# Reading a nanobody interface on glutaredoxin

The target is a glutaredoxin, a small redox protein, from Pseudomonadota.

Target sequence: MTRKIEVYIKPGCPFCTAAGRLLKSKGAAWTEIDIAAEPDRREEMIERSGGRRTVPQLFIGDEHVGGFDDLDALDQEGALDRMLAGD

Starting nanobody: QVQLQESGGGLVQAGGSLRLSCAASGSTSGINFMGWYRQAPGKQRELVAVIYRRHEIYADSVKGRFTISRDNAKNTVYLQMDSLRPEDTAVYYCNAGGRIYSEEQYWGQGTQVTVSS

Here is the predicted structure of the unmutated complex.
Amino acid sequence: MTRKIEVYIKPGCPFCTAAGRLLKSKGAAWTEIDIAAEPDRREEMIERSGGRRTVPQLFIGDEHVGGFDDLDALDQEGALDRMLAGD
Amino acid sequence: QVQLQESGGGLVQAGGSLRLSCAASGSTSGINFMGWYRQAPGKQRELVAVIYRRHEIYADSVKGRFTISRDNAKNTVYLQMDSLRPEDTAVYYCNAGGRIYSEEQYWGQGTQVTVSS
């Protein structure tokens, strides 16, 4: 089954755009959650991430990946491709 | 510790160009990003552009007009600013650190860029 990818974002967030570019380069699809447009989702992000207050915050399935620097680190290690495959 | 020295700011007419430089000195081995933020009067400081490892990251408002680059031999980052607009008027701050959004970050003193119409 394809795992759902969720990314918490704000408008005009350059690291949010960078995270999207990286996911797109992998052929992944994702759902963006705009915490400026939906303020209640900001508290959701903080709770799900264990206290992270910055965007982006990425989730693959129920697993918290982290921000853009965390996503980039997983990609450099080769782990991101495995996570996206869901096997 | 890391010291950051900016240069290249000034007054320019709209449509013009400026090139900012920021040289890092000190204990630079732990630096993974270098870049620029800006702050206009009455506004919050905002990211302009940053080089993080292999990634060049730009604010939407400057894409296509500003180019960030790095000279690793000199520990220096540059911001080429073309097609300048009055709304680009701000103090531009060099910024460097190890982890994005970490508390351990270094800032320059800032350099004024003023774009007249």

All structures and binding outcomes here are computed, not measured. Residues are numbered sequentially along each chain, without an antibody numbering scheme.

The starting design sits against a hydrophobic patch formed by target P14, F15, A18 and F68. Framework L47 and the CDR2 residues V50, Y52, H55 and I57 cover this patch, while I100 and Y101 in CDR3 also lean on target F15. At the acidic rim, binder R54 forms salt bridges with target D72 and D75, and binder R99 with target D69 and D70. Like charges meet where binder R99 approaches target R52 and binder K63 approaches target R21.

Every swap is in the binder. Each mutant is built on the current lead, the best design so far, and compared with it.

## 1. R53A/R99Y

What does R53A/R99Y do to binding?

Prediction: The mutant binds more weakly and cannot be placed reliably. Binder R53 only grazes target D72 and Q76, but R99 pairs with target D69 and D70. Removing two positive charges beside acidic residues may cost more than relieving the repulsion from target R52 gains. The starting design remains the lead.

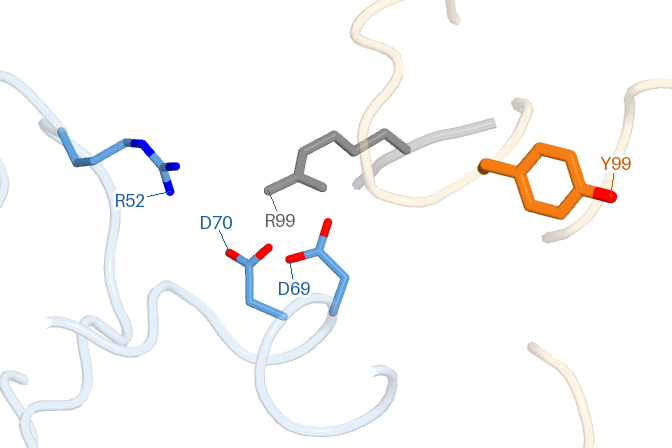
R99Y laid onto the earlier pose near target R52, D69 and D70, with the old side chain gray, the new one orange and target residues blue. Only one of the repeated predictions is pictured each time, with dashes for its possible hydrogen bonds; the text counts only contacts that most of the models share.

## 2. I57L/A59I/R99N

How does I57L/A59I/R99N fare?

Prediction: Binding is weaker, with no trustworthy pose. Leucine reshapes binder position 57, which covers target P14, F15, A18 and F68, and isoleucine adds bulk where A59 skims target P14. Asparagine cannot make R99's salt bridges. Any of these could be responsible.

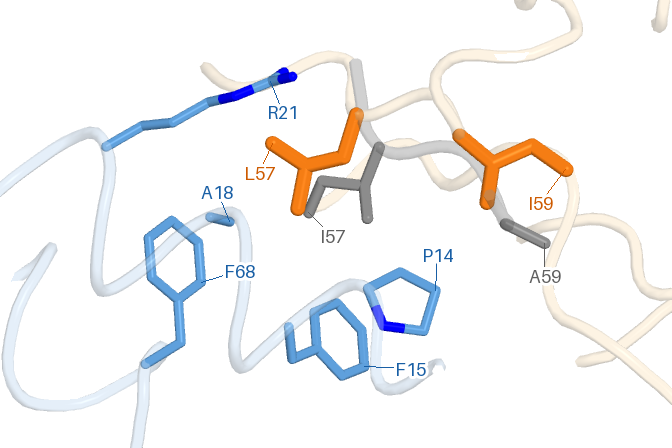
I57L and A59I with target P14, F15, A18, R21 and F68.

## 3. R53Q/E56R

What follows from R53Q/E56R in CDR2?

Prediction: This pair weakens binding and leaves the pose uncertain. Both original residues make only glancing contact, so charge may matter more than packing. Glutamine removes a positive charge near target D72, and arginine introduces one near target R21.

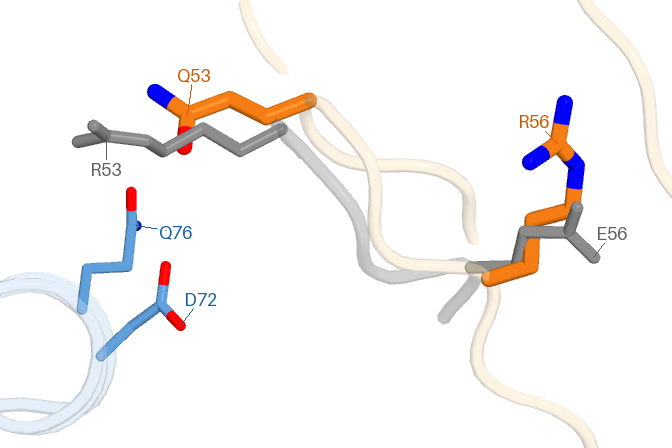
R53Q and E56R, shown with target D72 and Q76.

## 4. I57T/Y101R

How does I57T/Y101R compare with the current lead?

Prediction: It binds more weakly, and no dependable pose emerges. Binder I57 and Y101 both rest on target F15, with Y101 also against target T54. Making both more polar at once plausibly leaves the hydrophobic patch less well covered.

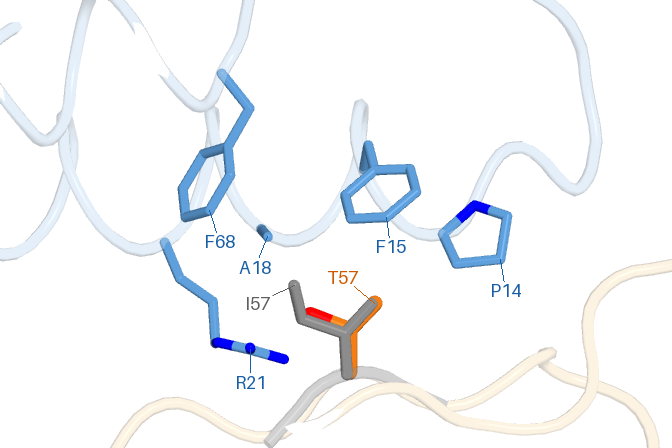
I57T laid onto the earlier pose beside target P14, F15, A18, R21 and F68.

## 5. F33W/R99P

What is the effect of F33W/R99P?

Prediction: The mutant binds far more tightly and becomes the current lead. In CDR1, F33 has no steady contact, whereas the larger tryptophan reaches target F15. Proline gives up R99's salt bridges and merely brushes target D69, but it removes the charge near target R52 and may stiffen CDR3.

The pose shifts. Binder V50 gains target P14, Y52 gains target F15 and I57 gains target T17, while Y52 leaves target D72 and Y101 leaves its packing on target T54. Better aromatic burial may outweigh the lost salt bridges, though neither swap is tested alone.

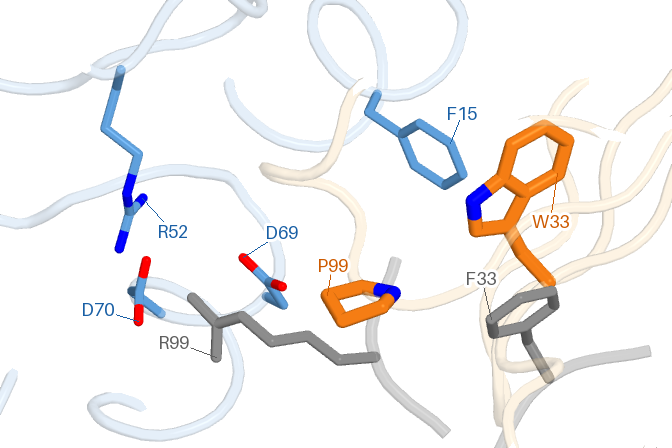
R99P and F33W with target F15, R52, D69 and D70.

## 6. Y52P/I57W

What happens with Y52P/I57W?

Prediction: Binding is much weaker, and the model finds no convincing placement. Proline removes the binder ring that spans target F15, F68 and D69, and may distort CDR2. Tryptophan puts a bulky ring where I57 fits against target P14, T17 and A18.

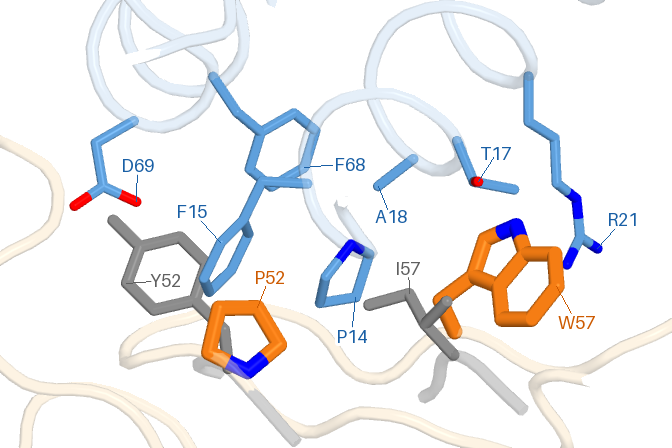
I57W and Y52P with target P14, F15, T17, A18, R21, F68 and D69.

## 7. E56Q/I57M

How does binding respond to E56Q/I57M?

Prediction: It becomes far weaker. Binder Q56 keeps E56's hydrogen bond to target R21, which uses the binder's backbone. M57 retains target A18 but loses P14 and T17. The flexible methionine seems to fill this spot less well than branched isoleucine, although the lost charge at 56 could contribute.

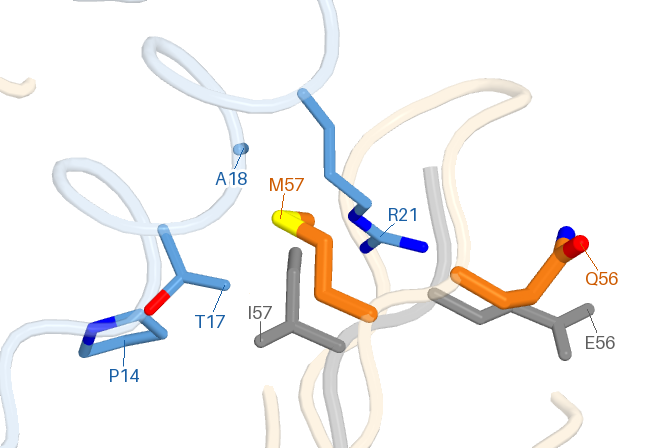
I57M and E56Q beside target P14, T17, A18 and R21.

## 8. R54N/I100T

Does R54N/I100T tighten or weaken binding?

Prediction: It weakens binding. Binder N54 loses the salt bridges to target D72 and D75 and only grazes Q76. Binder T100 still touches target F15 and D69 and hydrogen-bonds to D69, but lacks I100's reach to target F68. A new hydrogen bond from binder Y52 to target D69 apparently cannot make up for these losses.

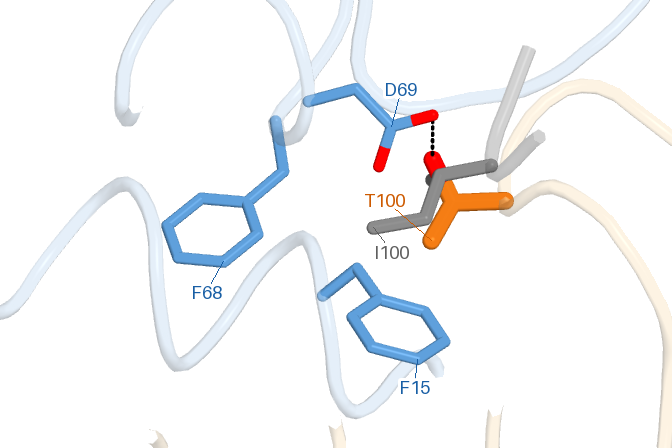
I100T with target F15, F68 and D69.

## 9. R53N/P99L/I100P

Where does R53N/P99L/I100P stand against the current lead?

Prediction: The mutant binds more weakly. Asparagine drops the salt bridge that binder R53 makes with target D72 in the shifted pose. P100 loses packing on target F15, F68 and D69, along with the backbone hydrogen bond to D69, and just skims target T54. Binder L99 settles on target D69 and Y101 on target F15, evidently too little compensation.

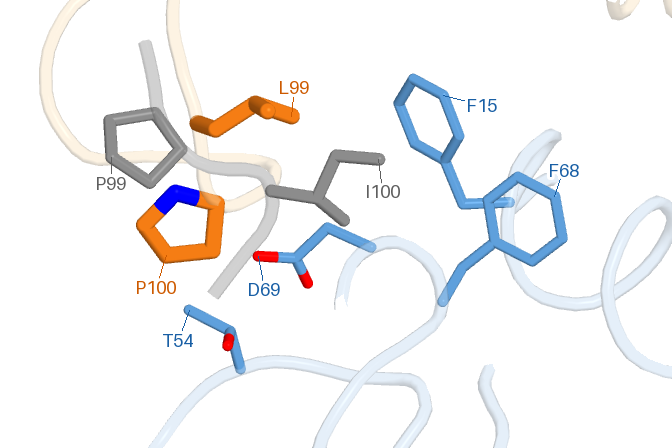
I100P and P99L with target F15, T54, F68 and D69.

## 10. E56V/I100M/Y101R

What comes of E56V/I100M/Y101R?

Prediction: Much tighter binding makes this the current lead. Binder V56 preserves the backbone hydrogen bond to target R21. M100 keeps I100's contacts with target F15, F68 and D69 and adds a backbone hydrogen bond to target T54. R101 stays against target R52 but gives up Y101's packing on target D69 and backbone bond to target T54.

Methionine's flexibility may let CDR3 seat better, but the contacts do not fully explain so large a gain. Y101R also appears in the weaker mutant 4, so its partners or the pose probably matter.

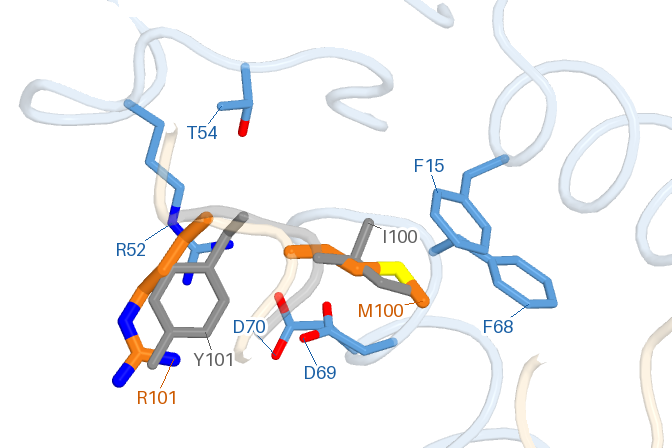
I100M and Y101R with target F15, R52, T54, F68, D69 and D70.

## 11. W33T/R53Y

What does W33T/R53Y do?

Prediction: The pair binds far more weakly, without a reliable pose. Threonine is probably too short to replace binder W33 on target F15, and tyrosine cannot reproduce binder R53's salt bridge to target D72. Both the hydrophobic center and the acidic rim stand to lose.

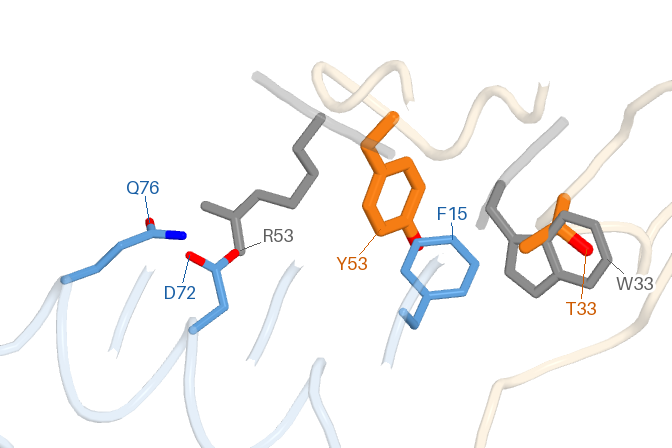
W33T and R53Y with target F15, D72 and Q76.

## 12. S102Y/E103A

How does S102Y/E103A in CDR3 fare?

Prediction: It binds more tightly and takes over as the current lead. Binder Y102, like the serine, only brushes target T54. A103 gives up the glutamate's packing on target R53 and keeps just a light touch on target T54. The contacts do not explain the improvement.

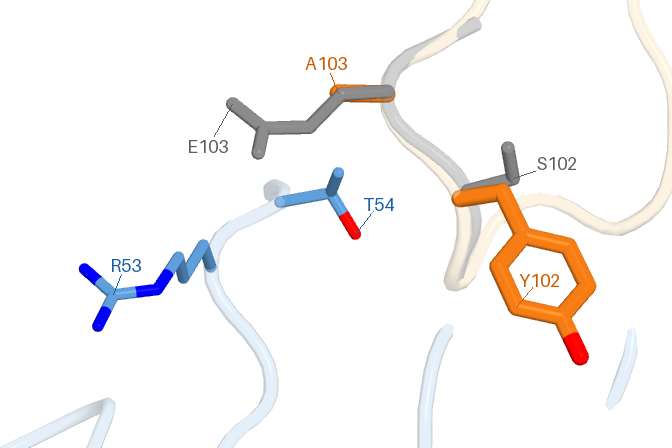
E103A and S102Y near target R53 and T54.

## 13. H55M/R101Y

What is expected of H55M/R101Y?

Prediction: Binding weakens sharply, and the placement is unresolved. Binder H55 lies against target F68 and D72 and hydrogen-bonds to D72, a bond methionine's side chain cannot supply. Tyrosine at 101 removes a like charge beside target R52, but any such relief does not rescue the pair.

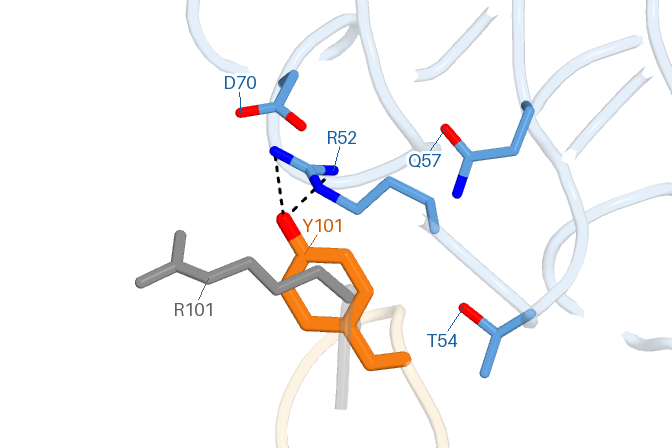
R101Y with target R52, T54, Q57 and D70.

## 14. W33Q/M100I/A103E

How does W33Q/M100I/A103E compare?

Prediction: This mutant binds much more weakly, and its pose is in doubt. Two swaps restore starting residues, while glutamine replaces the binder ring on target F15. Since I100 and E103 are both present in the earlier leads, losing W33 is a reasonable suspect, though it is not isolated.

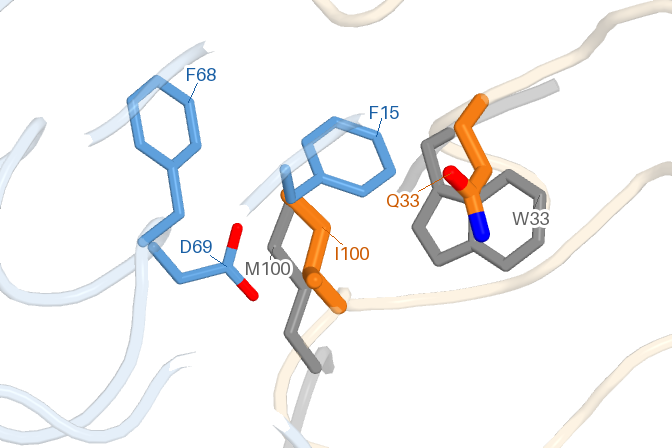
M100I and W33Q with target F15, F68 and D69.

## 15. Y52W/R53E/Y102W

What results from Y52W/R53E/Y102W?

Prediction: Binding is far weaker, with no settled pose. Glutamate at binder 53 would turn a salt bridge with target D72 into repulsion. Tryptophan at 52 may crowd target F15, F68 and D69. Binder Y102 has so little contact that its swap is hard to judge.

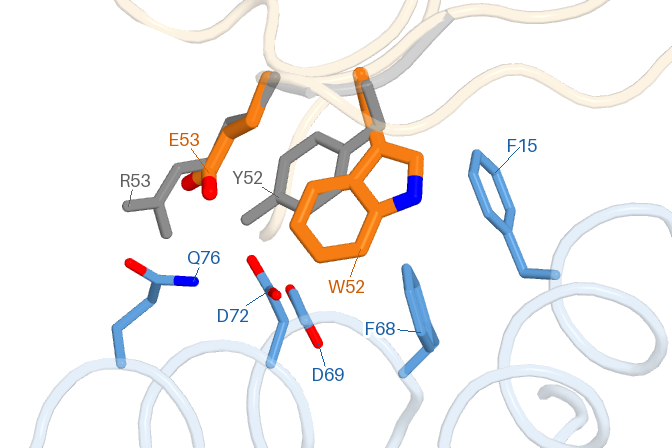
Y52W and R53E laid onto the earlier pose with target F15, F68, D69, D72 and Q76.

## 16. Y52Q/Y102N

How does Y52Q/Y102N affect binding?

Prediction: It weakens binding greatly, and the nanobody cannot be positioned with confidence. Both swaps replace a ring with an amide. Binder Y52 spans target F15, F68 and D69, whereas Y102 only skims target T54, so position 52 is the likelier cause.

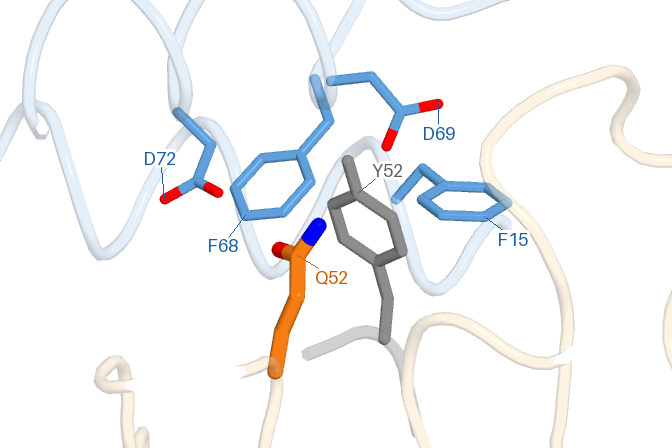
Y52Q beside target F15, F68, D69 and D72.

## 17. V56I/I57W

What happens with V56I/I57W?

Prediction: The mutant binds far more weakly. Binder I56 loses the backbone hydrogen bond to target R21, and W57 keeps target P14 and T17 but loses A18. Binder R54 also loses its salt bridge to target D75, suggesting that the added bulk nudges CDR2 out of place.

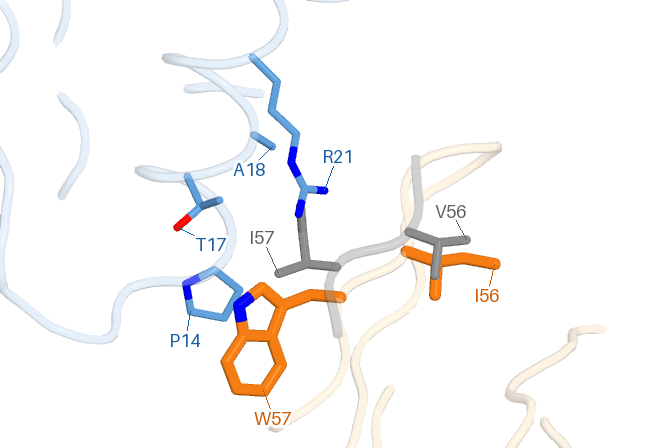
I57W and V56I with target P14, T17, A18 and R21.

## 18. M100P/R101Y

How does M100P/R101Y stand against the current lead?

Prediction: Much weaker binding results. Binder P100 still touches target F15 and D69 but loses F68 and the backbone hydrogen bonds to target T54 and D69. Proline has no backbone NH to donate and restricts the loop, which may explain this. Binder Y101 rests on target D69 instead of R52.

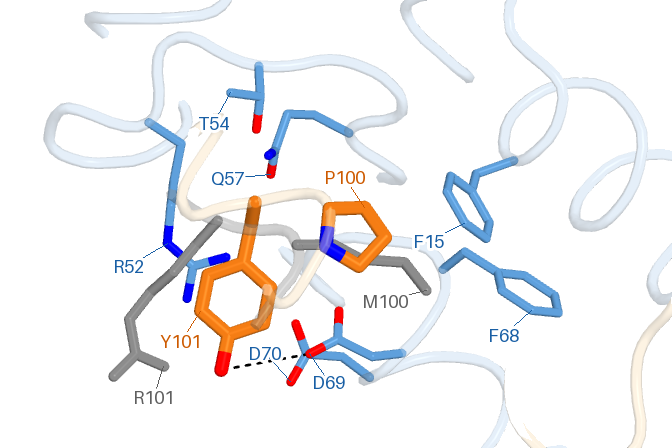
M100P and R101Y with target F15, R52, T54, Q57, F68, D69 and D70.

## 19. R54H/I57V/R101L

What does R54H/I57V/R101L do to binding?

Prediction: Binding falls steeply, and no credible pose is found. Histidine is shorter than binder R54 and mostly neutral, a poor substitute against target D72 and D75. Valine offers less surface to target P14, T17 and A18, and leucine removes the arginine lying along target R52. Their effects cannot be separated.

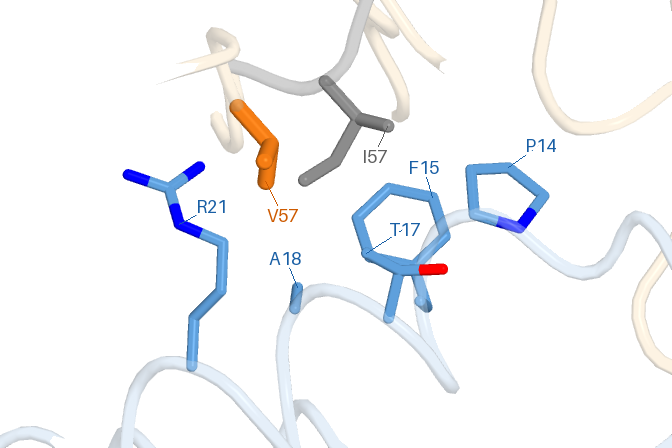
I57V with target P14, F15, T17, A18 and R21.

## What this target wants from a binder

The best design overall is mutant 12, which carries F33W/E56V/R99P/I100M/Y101R/S102Y/E103A. It is predicted to bind far more tightly than the start, with a confidently modelled interface.

Its sequence: QVQLQESGGGLVQAGGSLRLSCAASGSTSGINWMGWYRQAPGKQRELVAVIYRRHVIYADSVKGRFTISRDNAKNTVYLQMDSLRPEDTAVYYCNAGGPMRYAEQYWGQGTQVTVSS

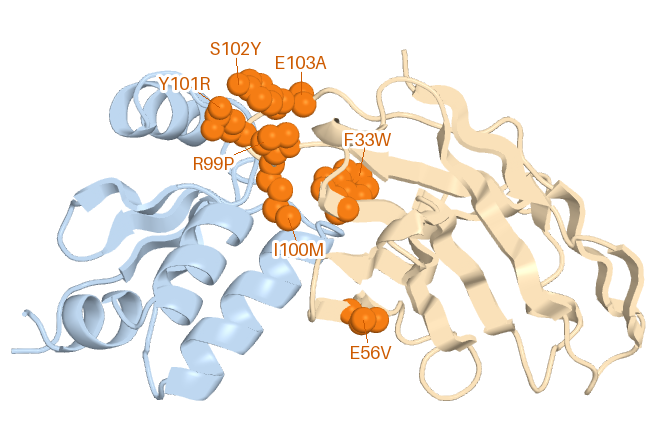
The whole final complex, with the target pale blue, the binder pale orange and side chains that differ from the start as orange spheres.

Every mutant combines swaps, so preferences at single positions are inferences. The predictions favor close hydrophobic cover of target P14, F15 and F68, supplied by binder W33, L47, V50, Y52 and M100. They favor a large aromatic at binder 33, tyrosine at 52 and isoleucine at 57. Every mutant replacing Y52 or I57, even conservatively, is predicted to bind more weakly.

At the acidic rim, the predictions favor binder R53 and R54 against target D72, with R54 also reaching D75, and H55 for both packing and hydrogen bonding. Backbone bonds appear important too, from binder 56 to target R21 and from binder 100 to target T54 and D69. The best design tolerates like charges, with binder R101 near target R52 and K63 near target R21, and it does without salt bridges from position 99, where it has proline.

The predictions argue against small or polar residues at binder 33, added bulk at 56 and 57, proline at 52 or 100, and loss or reversal of the positive charges facing target D72 and D75.